Engineer: The binder covers a patch of loops, a strand edge and flanking helices on a bacterial MogA/MoaB family molybdenum cofactor biosynthesis protein.

The target sequence is: MNEPITFAIITCSDTRSMKEDTAGAALEQLIADNGWICLDHVVVRDERPLIGDAIVRACDELNADIVLTCGGSGLSLRDVTPDATQDVCDRNVPGIAEAMRAHSLAITPYAMLSRALCMQRGRHIVINLPGSEKAARENWDGVVAALPHAVKMMGGGGH

The starting 90-residue minibinder is: MSEEEKERIKEAQETLKEAREKIRKILEKELKKAKSEEEKEKLLRKGGSVKIKYLAKMAAAATNPNLSEEERKRIRKQLFEELEEELKKQ

The predicted pose of the binder on its target:
């Protein structure tokens, strides 16, 4: 009997409310479609300490297996989500970020402009996704198949 | 996945959505009562902490394979009552 993978979604936006967060809503549905559980979905402003605090709470208090951020991974000076992720995470997982970019590059050359990361905090995985619904779905498609194995590996398994 | 496991996961997903919506509604009401920006900030901090605490407890109960359906219903009811009381306290 396997426990379902648990997620938290953190949308990083200065402008969108929860109602306007179509990318976060789409991710909730994608999680549900896979038989996984979204524990919480929040919207925080594009402030580096606020994003970092939300990631820490999702990992350490909520105990989500995987934390997805939406937004703040581009080139704007207000786009600080990868920086906040580095502030609070321990180990880079470059292969997941590379897979997302490779998948997205087949769709648009502008995927090369993403600053998105995937990092570990203890036994939790944090993945930066873009803020638009279309891009969030595309990036999810690039990595979703690896997530069950990644969570299992962090638990000491791997088979 | 067994049909029973599928139903428990669906139940967990529905419970968590219900809990998030209930928290949002209670906080909206309490924020309308707030008389200063300082009171609003305190309510939002408290609301965030209470939300995390109870969502984690609800997920643990909903996904616990050792609990019967009746035990899950009882725990869920208790957690919703405690959650509401904590959000309205003070």
């Amino acid at each position: 009997m396997n426990e379902p993978i648990t997620f938290a979604i953190i949308t990083c936006s200065d402008t969108r409310s929860m109602k306007e967060d179509t990318a976060g809503a789409a991710l909730e549905q994608l999680i549900a479609d896979n038989g996984w559980i979204c524990l919480d979905h929040v919207v925080v402003r594009d402030e580096r300490p606020l994003i970092g605090d939300a990631i820490v709470r999702a990992c350490d208090e909520l105990n989500a297996d995987i934390v997805l951020t939406c937004g703040g991974s581009g080139l704007s000076l207000r786009d600080v989500t990868p920086d906040a992720t580095q502030d609070v995470c321990d180990r880079n997982v470059p292969g997941i970020a590379e897979a997302m970019r490779a998948h997205s590059l087949a769709i648009t050359p502008y995927a090369m402009l993403s600053r998105a990361l995937c990092m570990q905090r203890g036994r939790h995985i944090v993945i930066n996704l873009p803020g638009s619904e279309k891009a969030a779905r595309e990036n999810w498609d690039g990595v979703v198949a690896a997530l069950p194995h990644a969570v299992k590996m962090m638990g000491g398994g791997g088979h | 996945m067994s049909e029973e496991e599928k139903e428990r996961i669906k139940e967990a997903q529905e419970t968590l959505k219900e809990a998030r919506e209930k928290i949002r509604k209670i906080l909206e009401k309490e924020l309308k009562k707030a008389k200063s920006e300082e009171e609003k900030e305190k309510l939002l901090r408290k609301g965030g902490s209470v939300k995390i605490k109870y969502l984690a407890k609800m997920a643990a109960a909903a996904t616990n394979p050792n609990l019967s359906e009746e035990e899950r219903k009882r725990i869920r009811k208790q957690l919703f009552e405690e959650l509401e009381e904590e959000l309205k306290k003070q």

Analyst: That surface mixes hydrophobic side chains, acidic groups and exposed backbone. Every structure and change in binding here is a prediction, not a measurement.

Engineer: The first trial is Lys29Glu, in the binder's first helix, where the lysine makes no lasting contact with the target. What happens?

Analyst: It is predicted to improve binding and becomes the working design. Glu29 has no steady partner either. Elsewhere, binder Gln13 gains a hydrogen bond to the backbone of target Ala32, and binder Ile52 leaves target Arg57. No direct contact explains the gain.

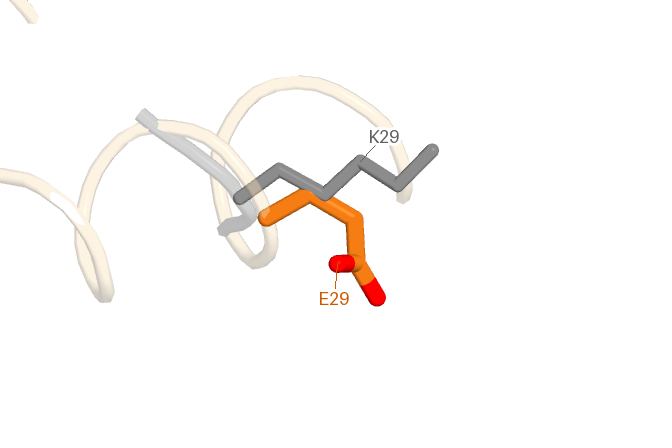
Lys29Glu, with the old side chain gray and the new one orange; target residues, blue in close-ups, are too distant to appear here. Dashes in these pictures mark polar contacts in a single prediction; the description keeps to bonds found in a majority of the models.

Engineer: Gln13, on the same helix, rests against target Ala32 and hydrogen-bonds to the backbones of Ala32 and Trp36. What does Gln13Arg do?

Analyst: It underperforms badly in silico. Arginine still touches Ala32 but makes neither bond, so it probably gives up backbone recognition with nothing in return.

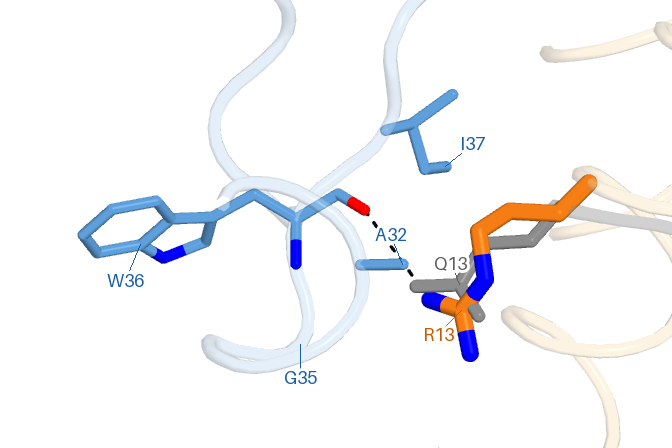
Gln13Arg beside target Ala32, Gly35, Trp36 and Ile37.

Engineer: Its neighbour Ala12 only grazes target Ile37. How does Ala12Leu fare?

Analyst: The mutation is predicted to impair binding severely. Leucine does pack against Ile37, so the contacts alone don't explain the loss.

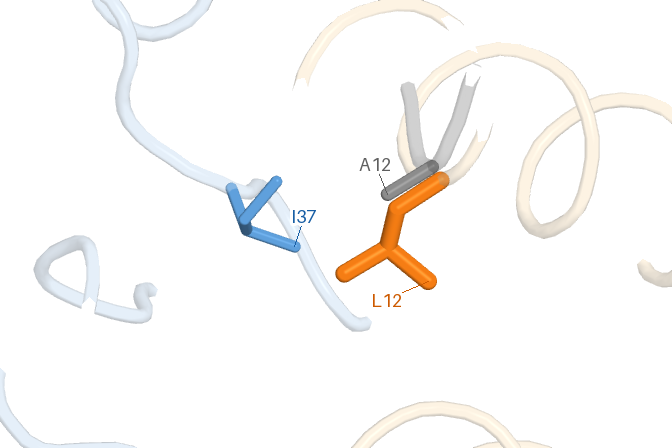
Ala12Leu next to target Ile37.

Engineer: Ile9, earlier in the first helix, lies against the target loop residues Pro4 and Gly35. What about Ile9Leu?

Analyst: It is predicted to diminish binding sharply. Leucine keeps Pro4 but loses Gly35. The two side chains are the same size but branch differently, which may matter for approaching a glycine, where the surface is all backbone.

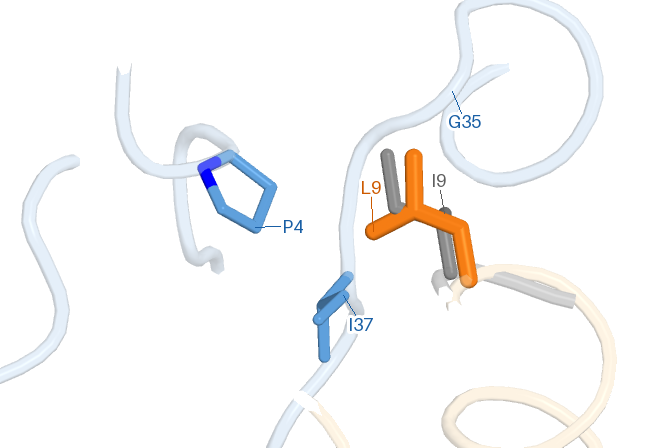
Ile9Leu with target Pro4, Gly35 and Ile37.

Engineer: In the binder's second helix, Leu55 leans on Asp40 of the target strand. How does Leu55Tyr compare?

Analyst: It underperforms the working design by a wide margin in silico. Tyrosine touches target Leu39 and Leu62 as well as Asp40. However, binder Ile9 loses target Pro4, binder Ile52 loses Leu62, and binder Gln13 loses its bond to Ala32. The larger ring seems to make room for itself at the expense of the wider interface.

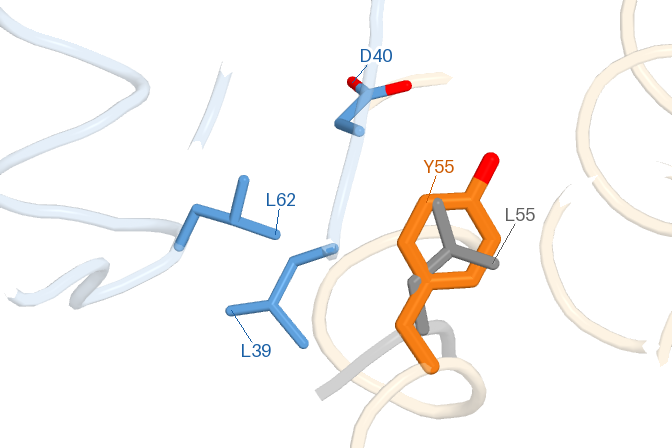
Leu55Tyr among target Leu39, Asp40 and Leu62.

Engineer: Arg8, in the first helix, has no regular partner on the target. What comes of Arg8Met?

Analyst: That is predicted to impair binding. The methionine reaches target Met1, but chain ends are often mobile, and this contact may be worth too little to justify replacing a charged surface residue.

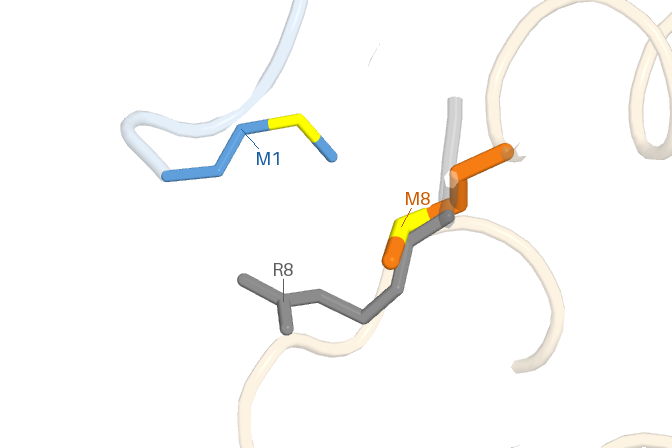
Arg8Met near target Met1.

Engineer: Ala56, in the second helix, just brushes target Leu39 and Leu62. And Ala56Lys?

Analyst: It outperforms the working design in silico and is carried forward with Lys29Glu. Lysine lies against Leu62 and hydrogen-bonds to the backbone of target Glu61. Its hydrocarbon stem and terminal amine plausibly suit a spot where a leucine adjoins an available carbonyl. Binder Ile9 and Gln13 also pick up target Ile37, and Gln13 trades its backbone bond at Ala32 for one at Cys38.

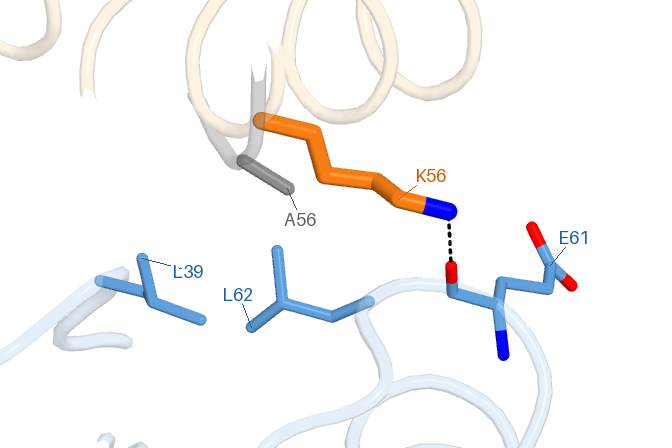
Ala56Lys with target Leu39, Glu61 and Leu62.

Engineer: So binder Gln13 now touches target Ile37 and bonds to the Cys38 backbone. What does Gln13Arg do in this setting?

Analyst: It is predicted to diminish binding. Arginine hydrogen-bonds to target Gln29 instead, apparently a poor exchange for both the packing and the backbone bond.

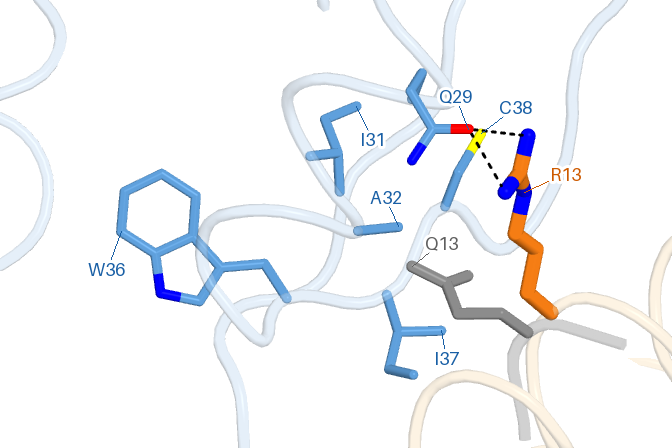
Gln13Arg with target residues including Gln29, Ala32, Ile37 and Cys38.

Engineer: Binder Ala12 still only skims target Ile37. How does Ala12Leu do with Lys56 present?

Analyst: It underperforms in silico here too. Leucine settles against Ile37, while binder Ile9 and Gln13 both lose that residue, and Ile9 shifts from target Pro4 to Ala32. Extra bulk at position 12 may crowd its neighbours, though that displacement shows up only in this background.

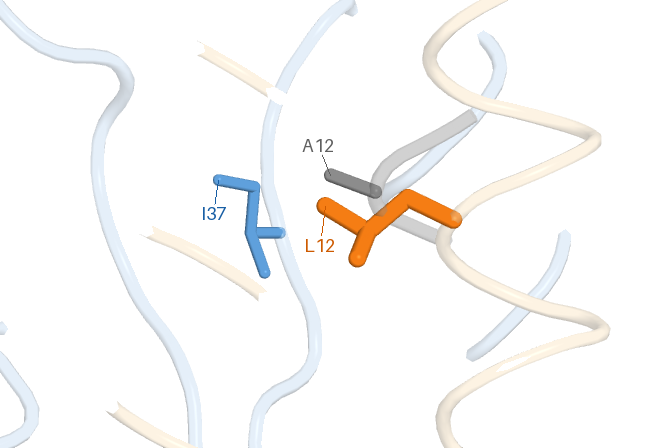
Ala12Leu and target Ile37.

Engineer: Glu69, in the binder's third helix, makes no persistent target contact. What follows from Glu69Lys?

Analyst: Predicted binding is essentially unchanged, and the mutation is not kept. Lysine finds no partner either, so the charge reversal is probably too remote to matter.

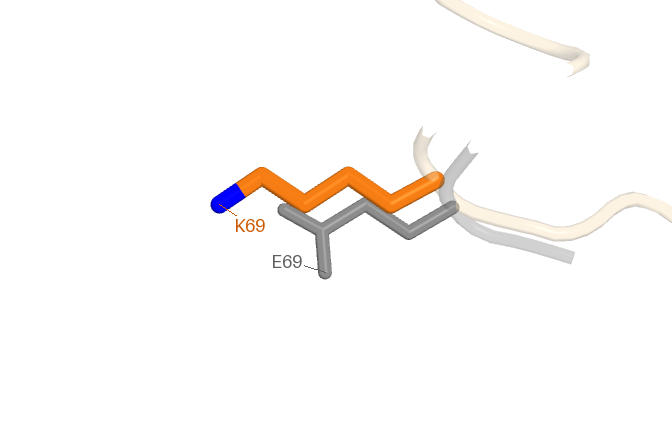
Glu69Lys, with no target residue near enough to draw.

Engineer: Leu16, in the first helix, sits against target Leu39. What about Leu16Phe?

Analyst: It is predicted to impair binding greatly. The ring contacts target Ile37 in place of Leu39, and binder Arg20 loses its hydrogen bond to the target's Cys38 backbone. Phenylalanine is hydrophobic too, but its broad, rigid shape seems a poor fit for this space.

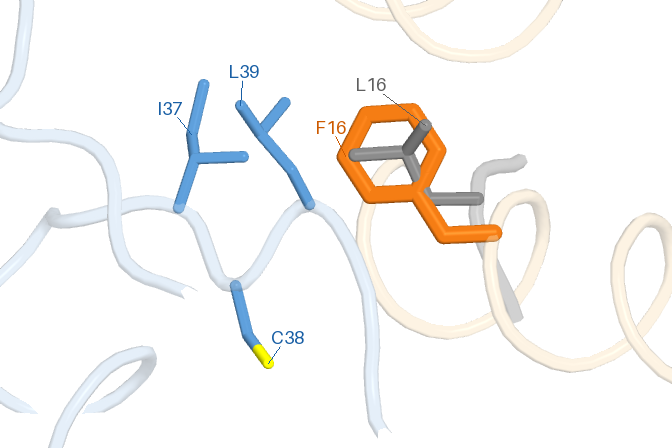
Leu16Phe alongside target Ile37, Cys38 and Leu39.

Engineer: Binder Ile9 currently touches target Pro4, Gly35 and Ile37. How does Ile9Leu fare here?

Analyst: It comes out about level in silico, and isoleucine stays. Leucine holds the same partners, although binder Gln13 loses its contacts with target Ile37 and Cys38. Retaining Gly35 may be why the swap is tolerated this time.

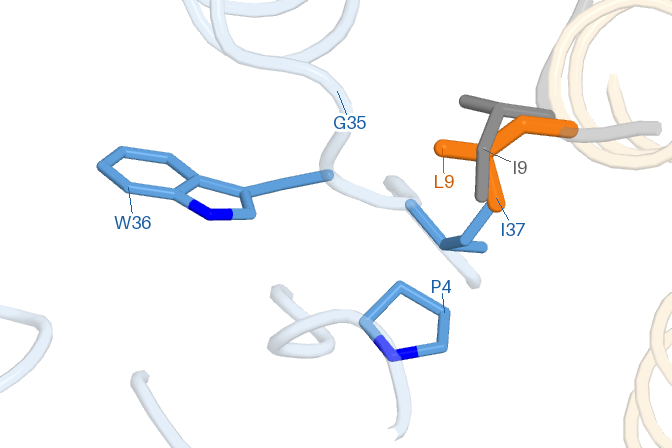
Ile9Leu amid target Pro4, Gly35, Trp36 and Ile37.

Engineer: Back to binder Leu55, against target Asp40. What does Leu55Asn give?

Analyst: It is predicted to diminish binding steeply. Asparagine bonds to the backbone of target Leu39 but gives up the Asp40 packing. Binder Ile9 and Gln13 lose target Ile37, Gln13 loses its Cys38 bond, and binder Arg24 ends up near the similarly charged target Lys19. Together with the tyrosine result, this suggests that a medium-sized nonpolar side chain here helps seat the binder.

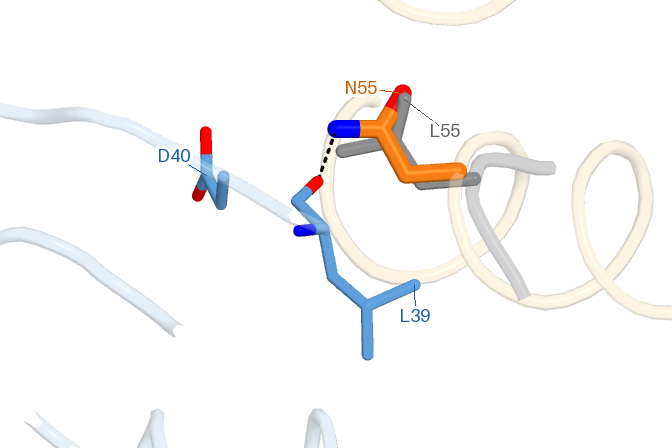
Leu55Asn beside target Leu39 and Asp40.

Engineer: And Gln13Lys, replacing the glutamine that meets target Ile37 and the Cys38 backbone?

Analyst: It roughly matches the working design in silico and is not adopted. Lysine lies along target Glu28, Gln29 and Ala32 and hydrogen-bonds to Gln29, while binder Ile9 moves from Pro4 to Ala32. This broader packing on the target helix, which arginine achieves in neither trial, may offset the lost glutamine contacts.

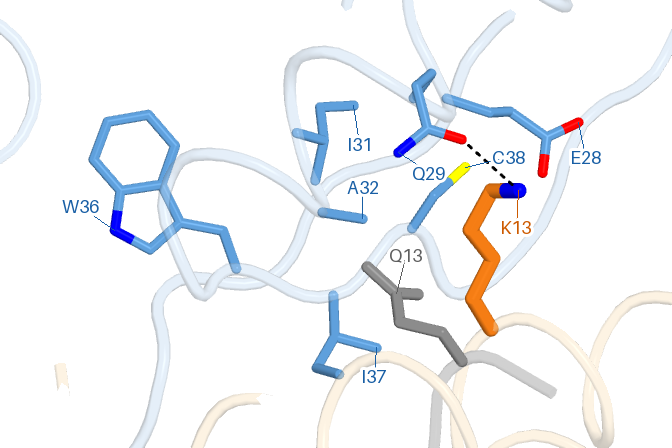
Gln13Lys with target residues including Glu28, Gln29, Ala32, Ile37 and Cys38.

Engineer: Arg20, in the first helix, forms a salt bridge with target Glu28, bonds to the backbones of Cys38 and Leu39, and touches Asp40. What happens with Arg20Tyr?

Analyst: It underperforms drastically in silico. The binder can't be placed reliably, so there are no new contacts to describe. The likely cause is that tyrosine supplies neither arginine's positive charge nor its spread of hydrogen-bond donors.

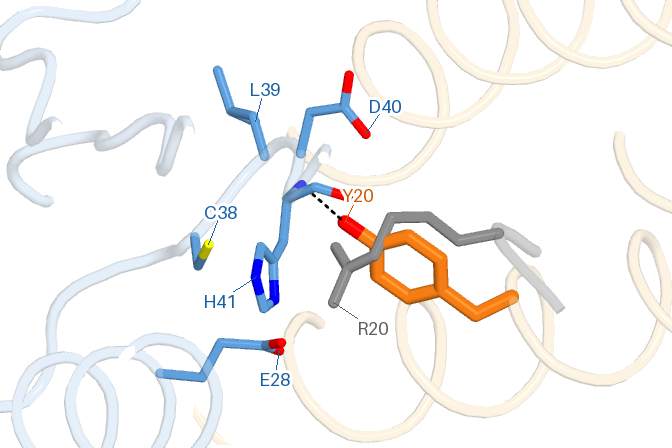
Arg20Tyr with target Glu28, Cys38, Leu39, Asp40 and His41.

Engineer: Binder Ala62, in the second helix, has no consistent contact with the target. What is the effect of Ala62Gly?

Analyst: It is predicted to boost binding and joins the working design. Glycine makes no steady contact either, while binder Ile9 loses target Ile37 and binder Gln13 loses its Cys38 bond. The contacts don't account for the gain. Glycine might let the end of the helix adjust, but that is conjecture.

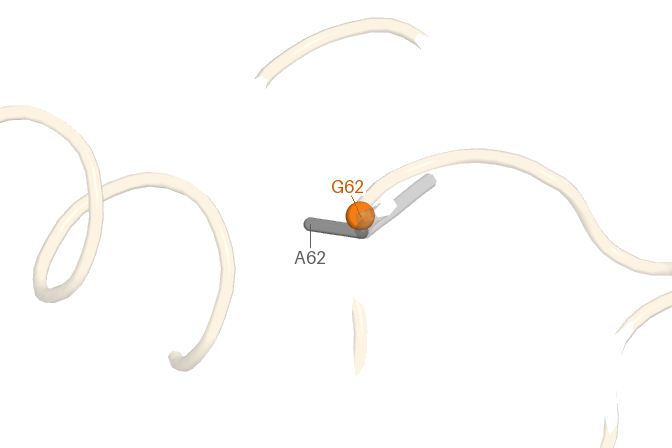
Ala62Gly, with no target residue within drawing range.

Engineer: Lys51, also in the second helix, rests on target Asp40 and forms a salt bridge with it. How about Lys51Arg?

Analyst: Predicted binding holds about steady, so lysine remains. Arginine keeps both interactions and adds a hydrogen bond to the backbone of target His41. The shared positive charge is probably what counts, since the extra bond brings no clear benefit.

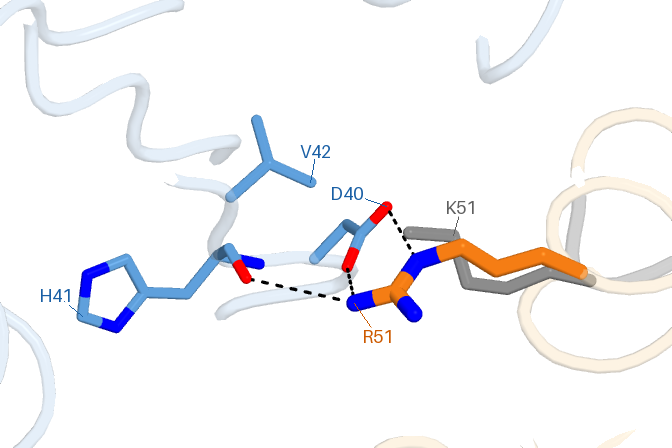
Lys51Arg by target Asp40, His41 and Val42.

Engineer: With Gly62 in place, binder Ile9 touches target Pro4 and Gly35. What does Ile9Leu do now?

Analyst: There is no appreciable change in silico, and Ile9 is retained. Leucine keeps Gly35 but not Pro4, and binder Gln13 shifts from target Ala32 and Trp36 to Cys38. Across the Ile9Leu trials, leucine is tolerated whenever it still reaches Gly35, which hints that this is the more important contact.

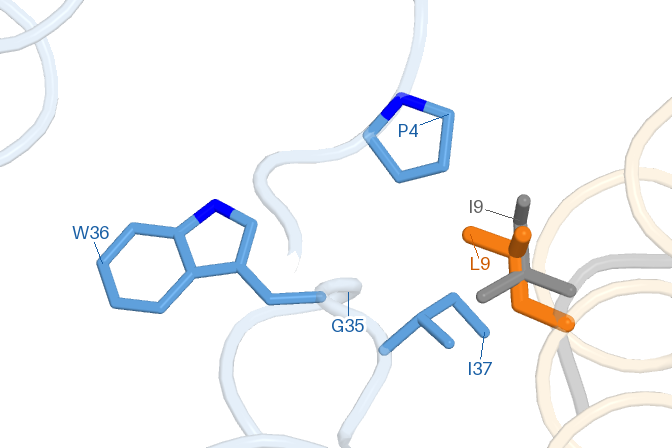
Ile9Leu facing target Pro4, Gly35, Trp36 and Ile37.

Engineer: Which design is best overall?

Analyst: Lys29Glu/Ala56Lys/Ala62Gly, which far outperforms the starting design in silico and has a confidently predicted interface.

Its sequence is: MSEEEKERIKEAQETLKEAREKIRKILEEELKKAKSEEEKEKLLRKGGSVKIKYLKKMAAAGTNPNLSEEERKRIRKQLFEELEEELKKQ

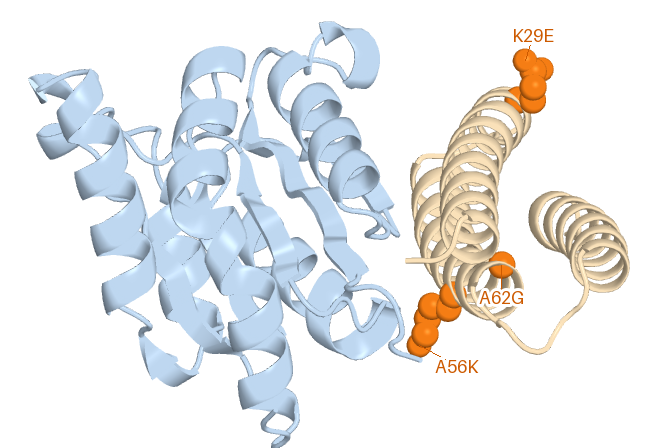
The final complex, with the target pale blue, the binder pale orange and Lys29Glu/Ala56Lys/Ala62Gly as orange spheres.

Engineer: So what does this target want from a binder?

Analyst: On the first helix, the predictions favor arginine at 20, to pair with target Glu28 and the backbones of Cys38 and Leu39, and leucine at 16 against Leu39. They favor an aliphatic residue at 9 that reaches target Gly35, and a small one at 12. At 13, glutamine bonds to the target's loop backbone, with lysine a comparable alternative in the setting tried.

On the second helix, they favor a positive charge at 51 and leucine at 55, both against target Asp40, and lysine at 56 to reach target Leu62 and the Glu61 backbone. Binder Glu29 and Gly62 are also preferred, for reasons the contacts leave open.

The predictions argue against extra bulk at 12, aromatic rings at 16, 20 or 55, asparagine at 55, arginine at 13 and methionine at 8. Several of those mutations make a new contact while disturbing existing ones, so judge each by what happens across the whole modelled interface.